# Fitting a helical minibinder to a DUF4352 surface

This site on a bacterial DUF4352 domain-containing protein posed a problem of mixed chemistry. Exposed aromatic rings and a methionine lay among acidic side chains and open stretches of backbone, so a binder had to cover greasy patches without stranding the polar groups beside them.

Target sequence: MAADDWEVTVNSVKDGISSVGDEFMGTEAQGQFVVVDLSVKNTASAPDFFWEDNIKLGDESGNTYSADSEAGLYAAEDSILFAEEINPGNTAKGVLVFDVPADVSPDKLTFEGGLFSDPIEISLG

Starting minibinder, 71 residues: SEEQQAEIDRLIAEAPERLREAVREIKRDLQEALRATSDRELQKRHLRESRRRVVEAFEELAETVAWLRSQ

This is the structural model for those sequences.
Amino acid sequence: MAADDWEVTVNSVKDGISSVGDEFMGTEAQGQFVVVDLSVKNTASAPDFFWEDNIKLGDESGNTYSADSEAGLYAAEDSILFAEEINPGNTAKGVLVFDVPADVSPDKLTFEGGLFSDPIEISLG
Amino acid sequence: SEEQQAEIDRLIAEAPERLREAVREIKRDLQEALRATSDRELQKRHLRESRRRVVEAFEELAETVAWLRSQ
């Protein structure tokens, strides 16, 4: 999906996750973790920053959820997406982690790049 | 030694909380800074600085954990 000067691809979604990381470098969900592996490409002509608050998780009831930045750090393997600067044509790959009630079924991601009045939606199901 | 074990126990208790507090503060400060201006170049400077601070805080935790695992 493309929004503004970005191209976002959802590589996988895992829900029902109780913890991310390990014994010392990890955290546990209050409800469940939904872990979204995604790729973001800068399709503009100048460097720009990925900002995770521009992406929200949505459920079928219309609720939206912000990412848990700390959990995202623990879940990262090779790349941290927090405020990552991406050169034109480059793609950054990483995860966003959402701590949501256990009964939530992930339905969509919304992307709001600051230039749109309505979010751009990426269906998860 | 008992002194070394007490220090290890303290670090185990304190290090994850330091990261949580740092990330929370940095994200809050960044959100406020981004909201306070529409100057895109200033916003990029705030994003760059906030990423540096978050990565530094996370690397500090990783160094502490590596030291603990070597004990």
């Amino acid at each position: 999906m493309a929004a503004d000067d970005w191209e976002v691809t959802v590589n996988s979604v895992k829900d029902g996750i109780s913890s991310v990381g390990d014994e010392f470098m990890g955290t546990e969900a209050q409800g469940q973790f939904v872990v979204v592996d995604l790729s973001v490409k800068n399709t503009a002509s100048a460097p720009d920053f990925f900002w995770e608050d521009n992406i929200k998780l949505g459920d079928e009831s219309g609720n939206t959820y912000s990412a848990d930045s700390e959990a995202g750090l623990y879940a990262a393997e090779d790349s941290i997406l927090f405020a990552e600067e991406i050169n034109p044509g480059n793609t950054a790959k990483g995860v966003l982690v959402f701590d949501v009630p256990a009964d939530v079924s992930p339905d969509k991601l919304t992307f709001e790049g600051g230039l749109f009045s309505d979010p751009i939606e990426i269906s998860l199901g | 030694s008992e002194e070394q074990q007490a220090e290890i126990d303290r670090l185990i208790a304190e290090a994850p909380e330091r990261l949580r507090e740092a990330v929370r503060e940095i994200k809050r400060d960044l959100q406020e800074a981004l909201r306070a201006t529409s100057d895109r170049e200033l916003q990029k400077r705030h994003l760059r600085e906030s990423r540096r601070r978050v990565v530094e805080a996370f690397e500090e935790l990783a160094e502490t954990v590596a030291w603990l695992r070597s004990q």

The binder's first helix ran past target Y74, E70, S69 and W51. Its second helix returned across target F49, F82 and L73 to the loop carrying F24 and M25. Each round applied one or two substitutions to the incumbent, the best design up to that point. All structures and outcomes here were predicted by a model, and none was checked by experiment.

## The methionine loop and the strands around target F49

Round 1 made A62K on the second helix, where alanine had rested against target M25. The result was a predicted gain, and A62K was carried forward. Lysine kept the same partner, and its longer hydrocarbon stem may have covered the methionine more fully.

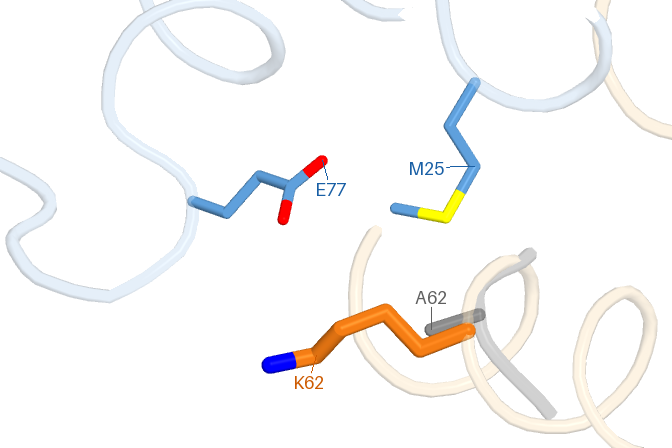
A62K beside target M25 and E77, with the old side chain in gray, the new one in orange and target residues in blue. In every panel, a dashed line is a polar contact in that particular model; the text follows the consensus of the predictions, so the two can differ.

Round 2 tried R48K/S50D. Binder R48 had lain against target F49 and formed a salt bridge with E85, while binder S50 only grazed target F82. The variant ranked far lower and could not be placed reliably on the target. Lysine may have been a poor stand-in for arginine's broad, flat charged group, or aspartate may have been costly beside an aromatic ring; the pair did not separate these possibilities.

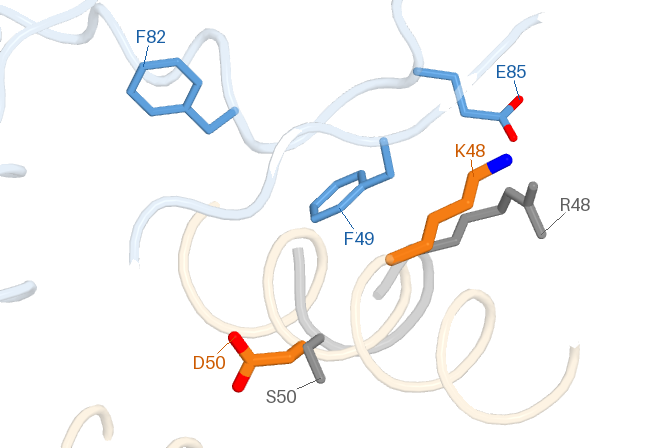
R48K/S50D with target F49, F82 and E85.

In round 3, K44T replaced a lysine that hydrogen-bonded to the backbone of target P47 and leaned on F49. Computed binding went down. Threonine still met F49 but lacked the backbone bond, probably for want of reach. Binder R40 also lost its salt bridge to target D48, and binder L47 its contact with target A83, although binder K27 picked up target F82.

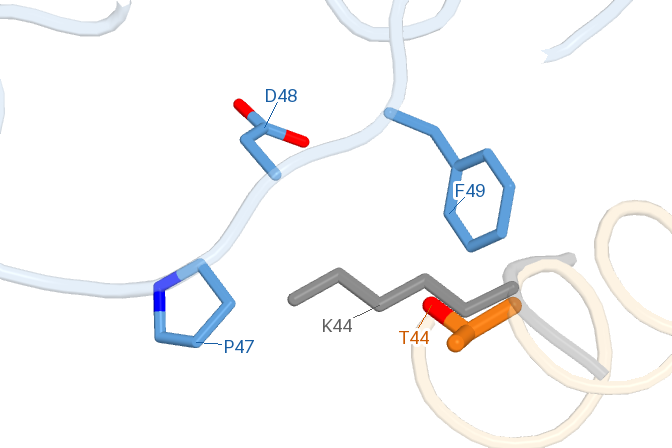
K44T near target P47, D48 and F49.

Round 4 combined S50M/V65W, changing the serine at the edge of target F82 and a valine that sat on target F24 and M25. A large predicted loss followed, with no dependable bound arrangement. Both substitutions added bulk, so crowding at either site was plausible.

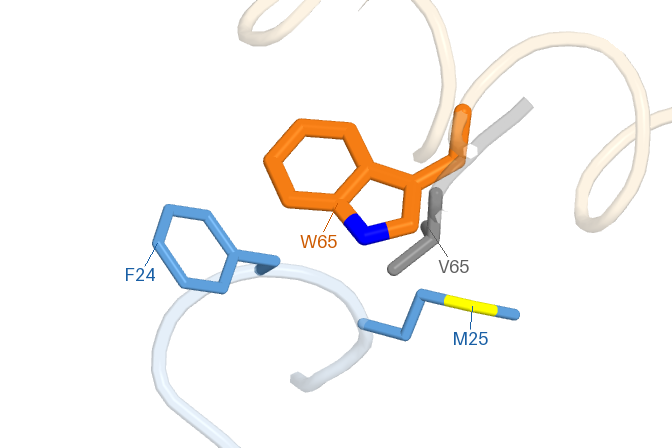
V65W at target F24 and M25.

## The central patch and its flanking strands

Round 5 introduced Q31R on the first helix, where glutamine had hydrogen-bonded to target D53. The variant was far inferior by the score, and its position on the target was uncertain. A nearby acid was evidently not enough to favor arginine. The site probably suited the length and hydrogen-bonding geometry of the smaller amide.

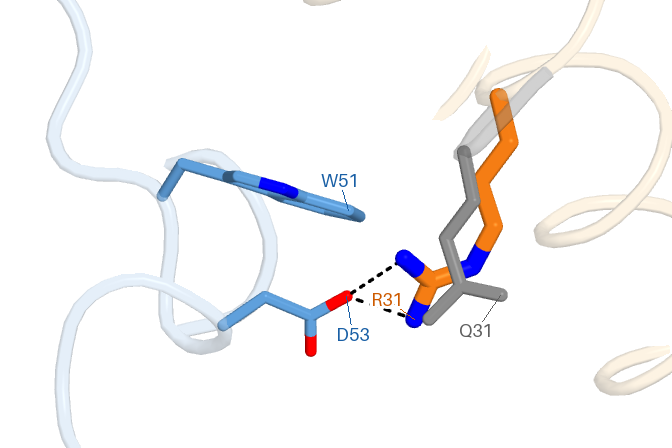
Q31R alongside target W51 and D53.

V23N/L47V, in round 6, altered one residue on each helix. Binder V23 had touched target S69 and E70, and binder L47 had nestled among target F49, W51 and A83. Computed binding fell sharply, and no trustworthy complex emerged. Burying a polar amide or shortening the leucine between two aromatic rings could each have disrupted the central packing.

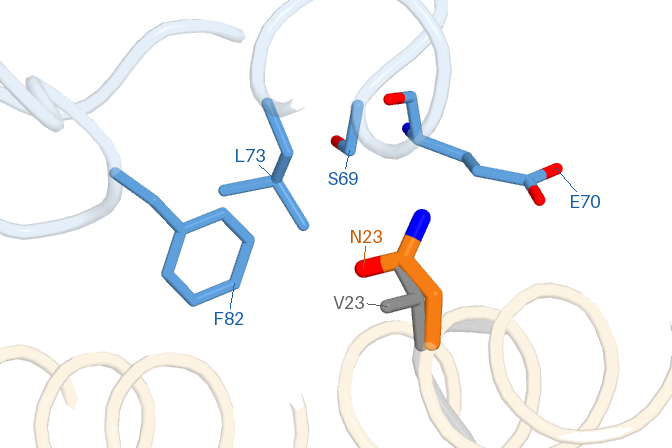
V23N, with the variant overlaid on the earlier design's pose, among target S69, E70, L73 and F82.

Round 7 tested R48M/R51G. Binder R48 had engaged target F49 and E85, while binder R51 hydrogen-bonded to the backbone of target I80 and F82 and lay along A83 and E84. This pair ranked far below the incumbent, leaving no reliable contacts to inspect. Methionine could not form a salt bridge, and glycine removed a side chain while possibly loosening the helix, but their shares of the loss were unknown.

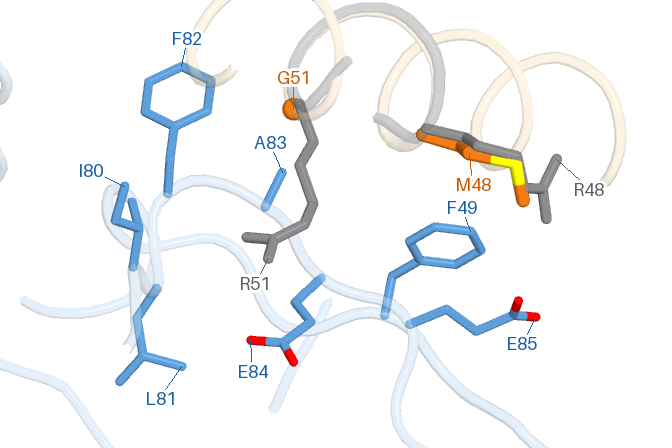
R48M/R51G facing target F49 and the stretch from I80 to E85.

Round 8 made K44F, again replacing the lysine that reached target F49 and the P47 backbone. The modelled interface deteriorated. Phenylalanine lay against target D48 and F49 but could donate no hydrogen bond. Binder K27 gained target F82 while losing its bond to the A67 backbone, and binder L47 and F58 lost target A83 and I80, respectively. Together with K44T, this suggested that position 44 needed a long hydrogen-bond donor as well as packing.

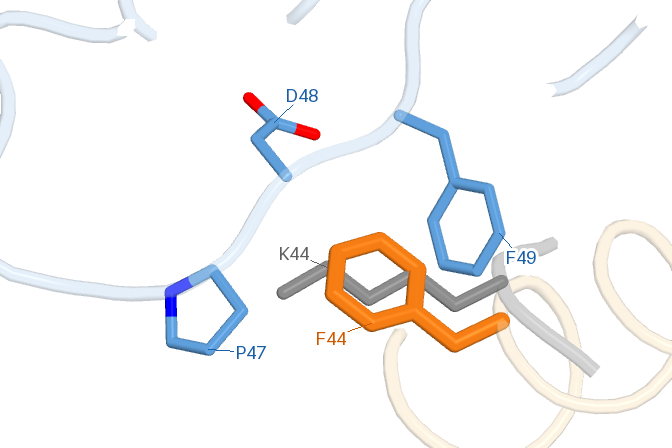
K44F next to target P47, D48 and F49.

## The target helix and neighbouring backbone

In round 9, F58R changed a phenylalanine surrounded by target M25, L73, Y74, E77 and I80. The predicted loss was large, and the binder found no convincing placement. Despite the nearby glutamate, this pocket was mostly hydrophobic, and exchanging a ring for a charge there probably carried a heavy desolvation cost.

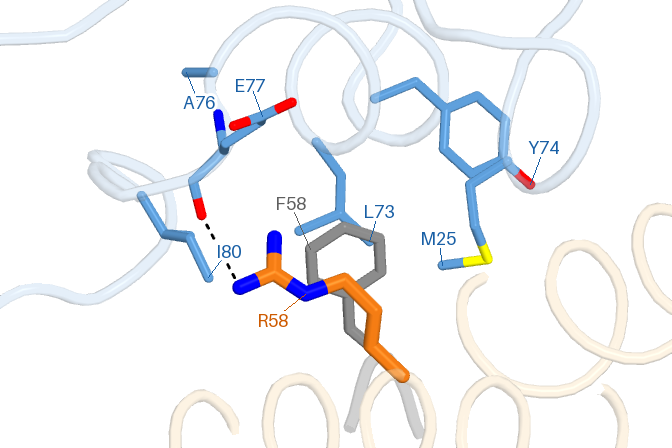
F58R amid target M25, L73, Y74, E77 and I80.

Round 10 brought L19F/R40N. Binder L19 had contacted target Y74, and binder R40 had paired with target D48. The design ranked lower. Binder F19 spread across target E70, L73 and Y74, while binder F58 lost L73 and binder N40 had no lasting partner. The new ring may have competed with F58 for space, though the missing salt bridge could also have contributed.

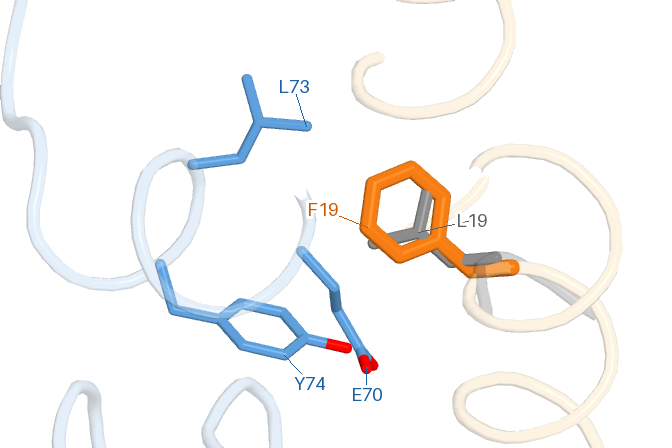
L19F against target E70, L73 and Y74.

Round 11 applied P16R/R51N. Binder P16 had only skimmed target F24, E70 and Y74; binder R51 had bonded to the target backbone at I80 and F82 and covered A83 and E84. Computed binding went up markedly, and this variant became the incumbent.

Binder R16 now hydrogen-bonded to the backbone of target E23 and F24, while binder N51 touched target A83 and bonded to its backbone. Binder K27 and L30 added packing with target D53 and F82, respectively, although binder V65 lost target F24 and binder R69 its salt bridge to target D22. The gain may have come from the new hold on the loop, the removal of a helical proline or closer seating around the shorter asparagine. Neither substitution was tested alone.

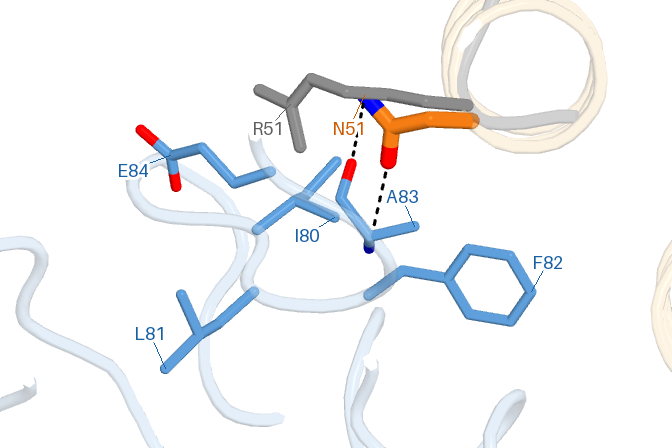
R51N beside target I80, L81, F82, A83 and E84.

## Around target F24, S69 and F82

Round 12 made D9N at a binder position with no persistent target contact. The ranking was essentially unchanged, and the incumbent stayed. Asparagine just brushed target F24, suggesting that the charge at this peripheral position mattered little.

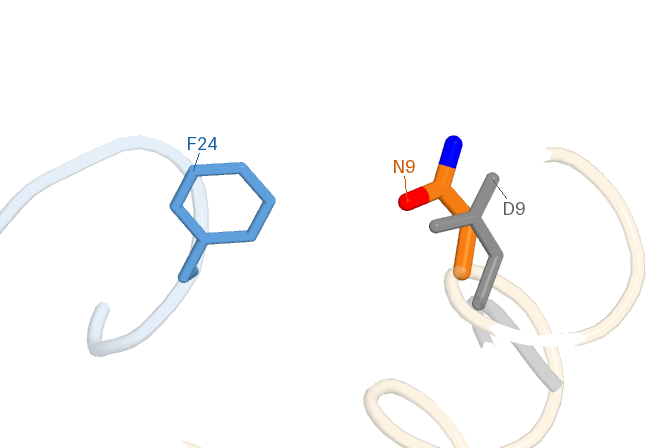
D9N near target F24.

V65I, in round 13, added one carbon to a valine resting on target M25. Computed binding held about level, and the substitution was not kept. Isoleucine retained that contact, while binder R16 shifted a backbone bond from target F24 to G26. The extra carbon apparently found little more to cover.

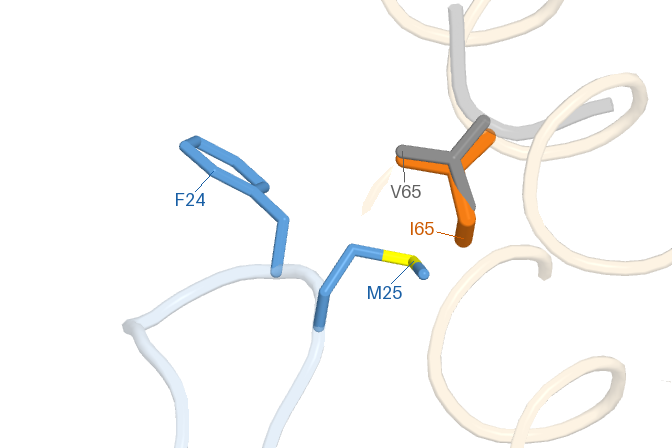
V65I with target F24 and M25.

Round 14 tried R20T/V23Y. Binder R20 had lain against target E70, formed a salt bridge with it and hydrogen-bonded to target T27; binder V23 had sat on target S69. The modelled interface deteriorated greatly. Binder T20 still touched E70, with a hydrogen bond in place of the salt bridge, and binder Y23 bonded to target E52 and S69 and reached F82. However, binder K27 lost both its salt bridge to target E52 and its bond to the A67 backbone, and binder L19 left target Y74. Tyrosine may have gained its contacts at the lysine's expense, though removing the arginine was another possible cost.

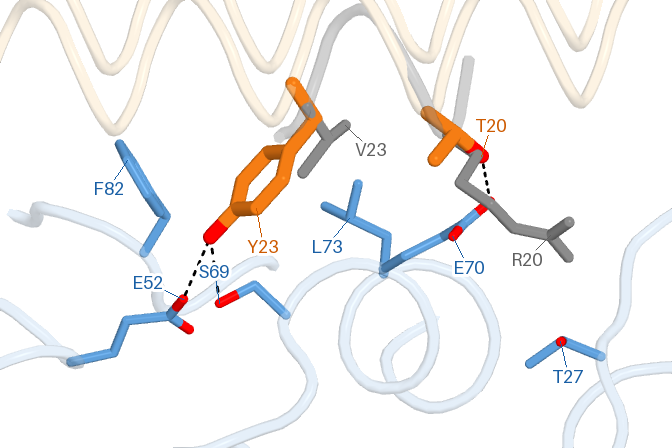
R20T/V23Y among target T27, E52, S69, E70, L73 and F82.

Round 15 introduced Q4L/S50G. Binder Q4 had no regular partner on the target, and binder S50 lay at the fringe of target F82. The variant was superior by the score, and both substitutions were carried forward. Leucine remained out of steady contact and glycine scarcely met F82, so the contacts did not explain the gain. A preference for minimal bulk at position 50 would fit the earlier aspartate and methionine variants, but each change there had a companion.

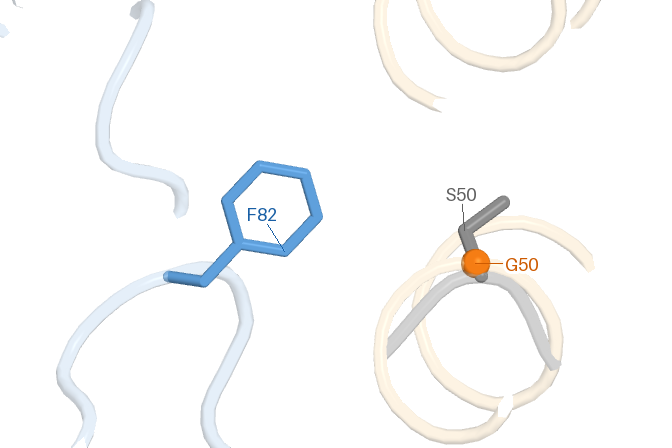
S50G opposite target F82.

## The aromatic strands and the rims

In round 16, L34A/K62E changed a leucine lying on target W51 and the lysine lying on target M25. The outcome was a large predicted loss. Binder A34 no longer held W51, though binder I26 now touched it, and binder E62 stayed on M25. Binder R16 traded the backbone of target E23 for G26, binder L19 gained target L73, and binder K27 lost its packing on target D53 and its A67 backbone bond. Poorer coverage of the tryptophan, added negative charge near an acidic surface, or both could have been responsible.

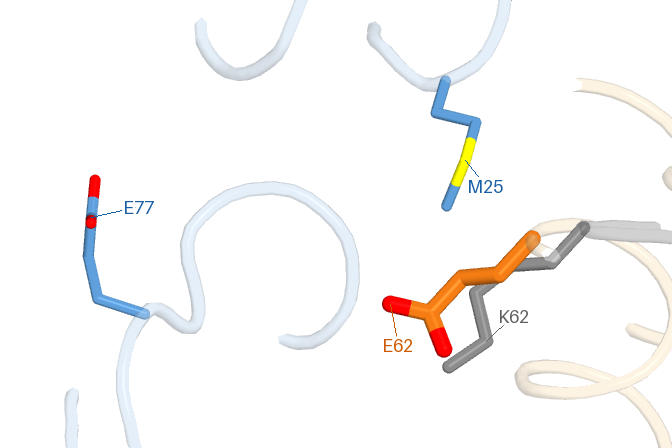
K62E near target M25 and E77.

Round 17 tested R40L/K62R, replacing the arginine paired with target D48 and the lysine on target M25. It ranked about level with the incumbent and was not adopted. Binder L40 made no sustained contact, binder R62 only grazed M25, and binder K44 stopped touching D48. The salt bridge at this rim therefore seemed dispensable, unless the second substitution offset its loss.

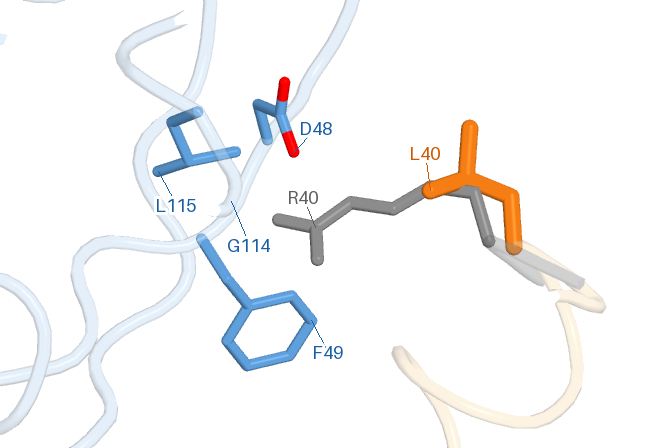
R40L with target D48, F49, G114 and L115.

Round 18 made R16Y/L47E. Binder R16 had bonded to the backbone of target E23 and F24, and binder L47 had filled the space among target F49, W51 and A83. Computed binding dropped steeply, with no well-defined complex. A carboxylate in that hydrophobic space was a likely liability, and tyrosine may also have failed to reproduce arginine's hold on the loop.

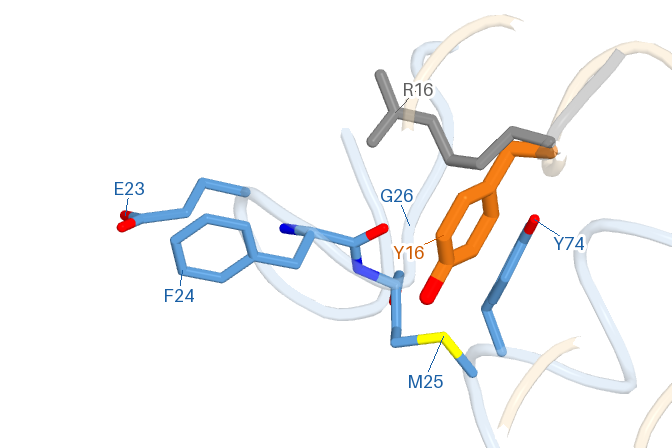
R16Y, with the variant overlaid on the earlier design's pose, near target E23, F24, M25, G26 and Y74.

## The interface as a whole

The best design was the incumbent from round 15, carrying Q4L/P16R/S50G/R51N/A62K. It ranked far higher than the start, and its interface was predicted with confidence.

Final sequence: SEELQAEIDRLIAEARERLREAVREIKRDLQEALRATSDRELQKRHLREGNRRVVEAFEELKETVAWLRSQ

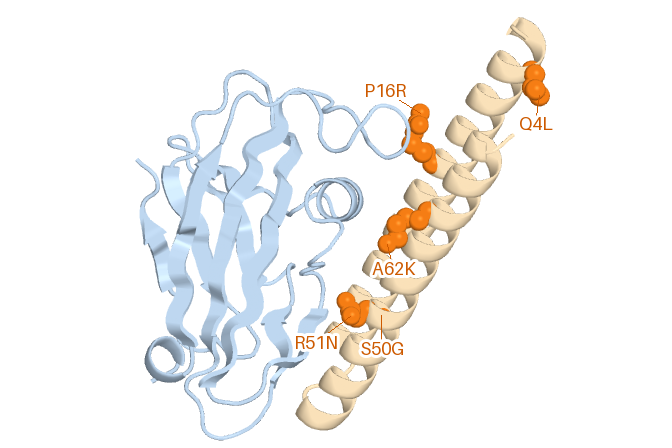
The whole final complex, with the target in pale blue, the binder in pale orange and side chains that differ from the start as orange spheres.

The predictions favored a binder with two hydrophobic patches. In one, binder F58, supported by L19, V54 and L61, covered the region around target M25, L73 and Y74. In the other, binder L30, L34 and L47 gathered around target W51, with L47 also reaching target F49. Of these positions, only 58 was probed alone, and there the aromatic ring was strongly preferred to arginine.

Around these patches, the favored polar residues appeared to be those whose length matched their partners: binder K44 for the target P47 backbone, binder Q31 for target D53, and the binder pair R16 and N51 for the target backbone at E23, F24 and A83. The best design also kept binder K27 among target E52, D53, A67 and S69, and binder R20 and R48 beside target E70 and E85. Lysine outranked alanine at binder position 62, and compact residues remained at 23 and 50. Positions 9 and 40 seemed more permissive, and 65 accepted valine or isoleucine.

The predictions disfavored charge in the hydrophobic patches, loss of the long donor at 44 and arginine at 31. With less certainty, because the evidence came from pairs, they also disfavored bulky residues at 23, 50 or 65, shortened leucines at 34 or 47, and new acids facing this already acidic surface.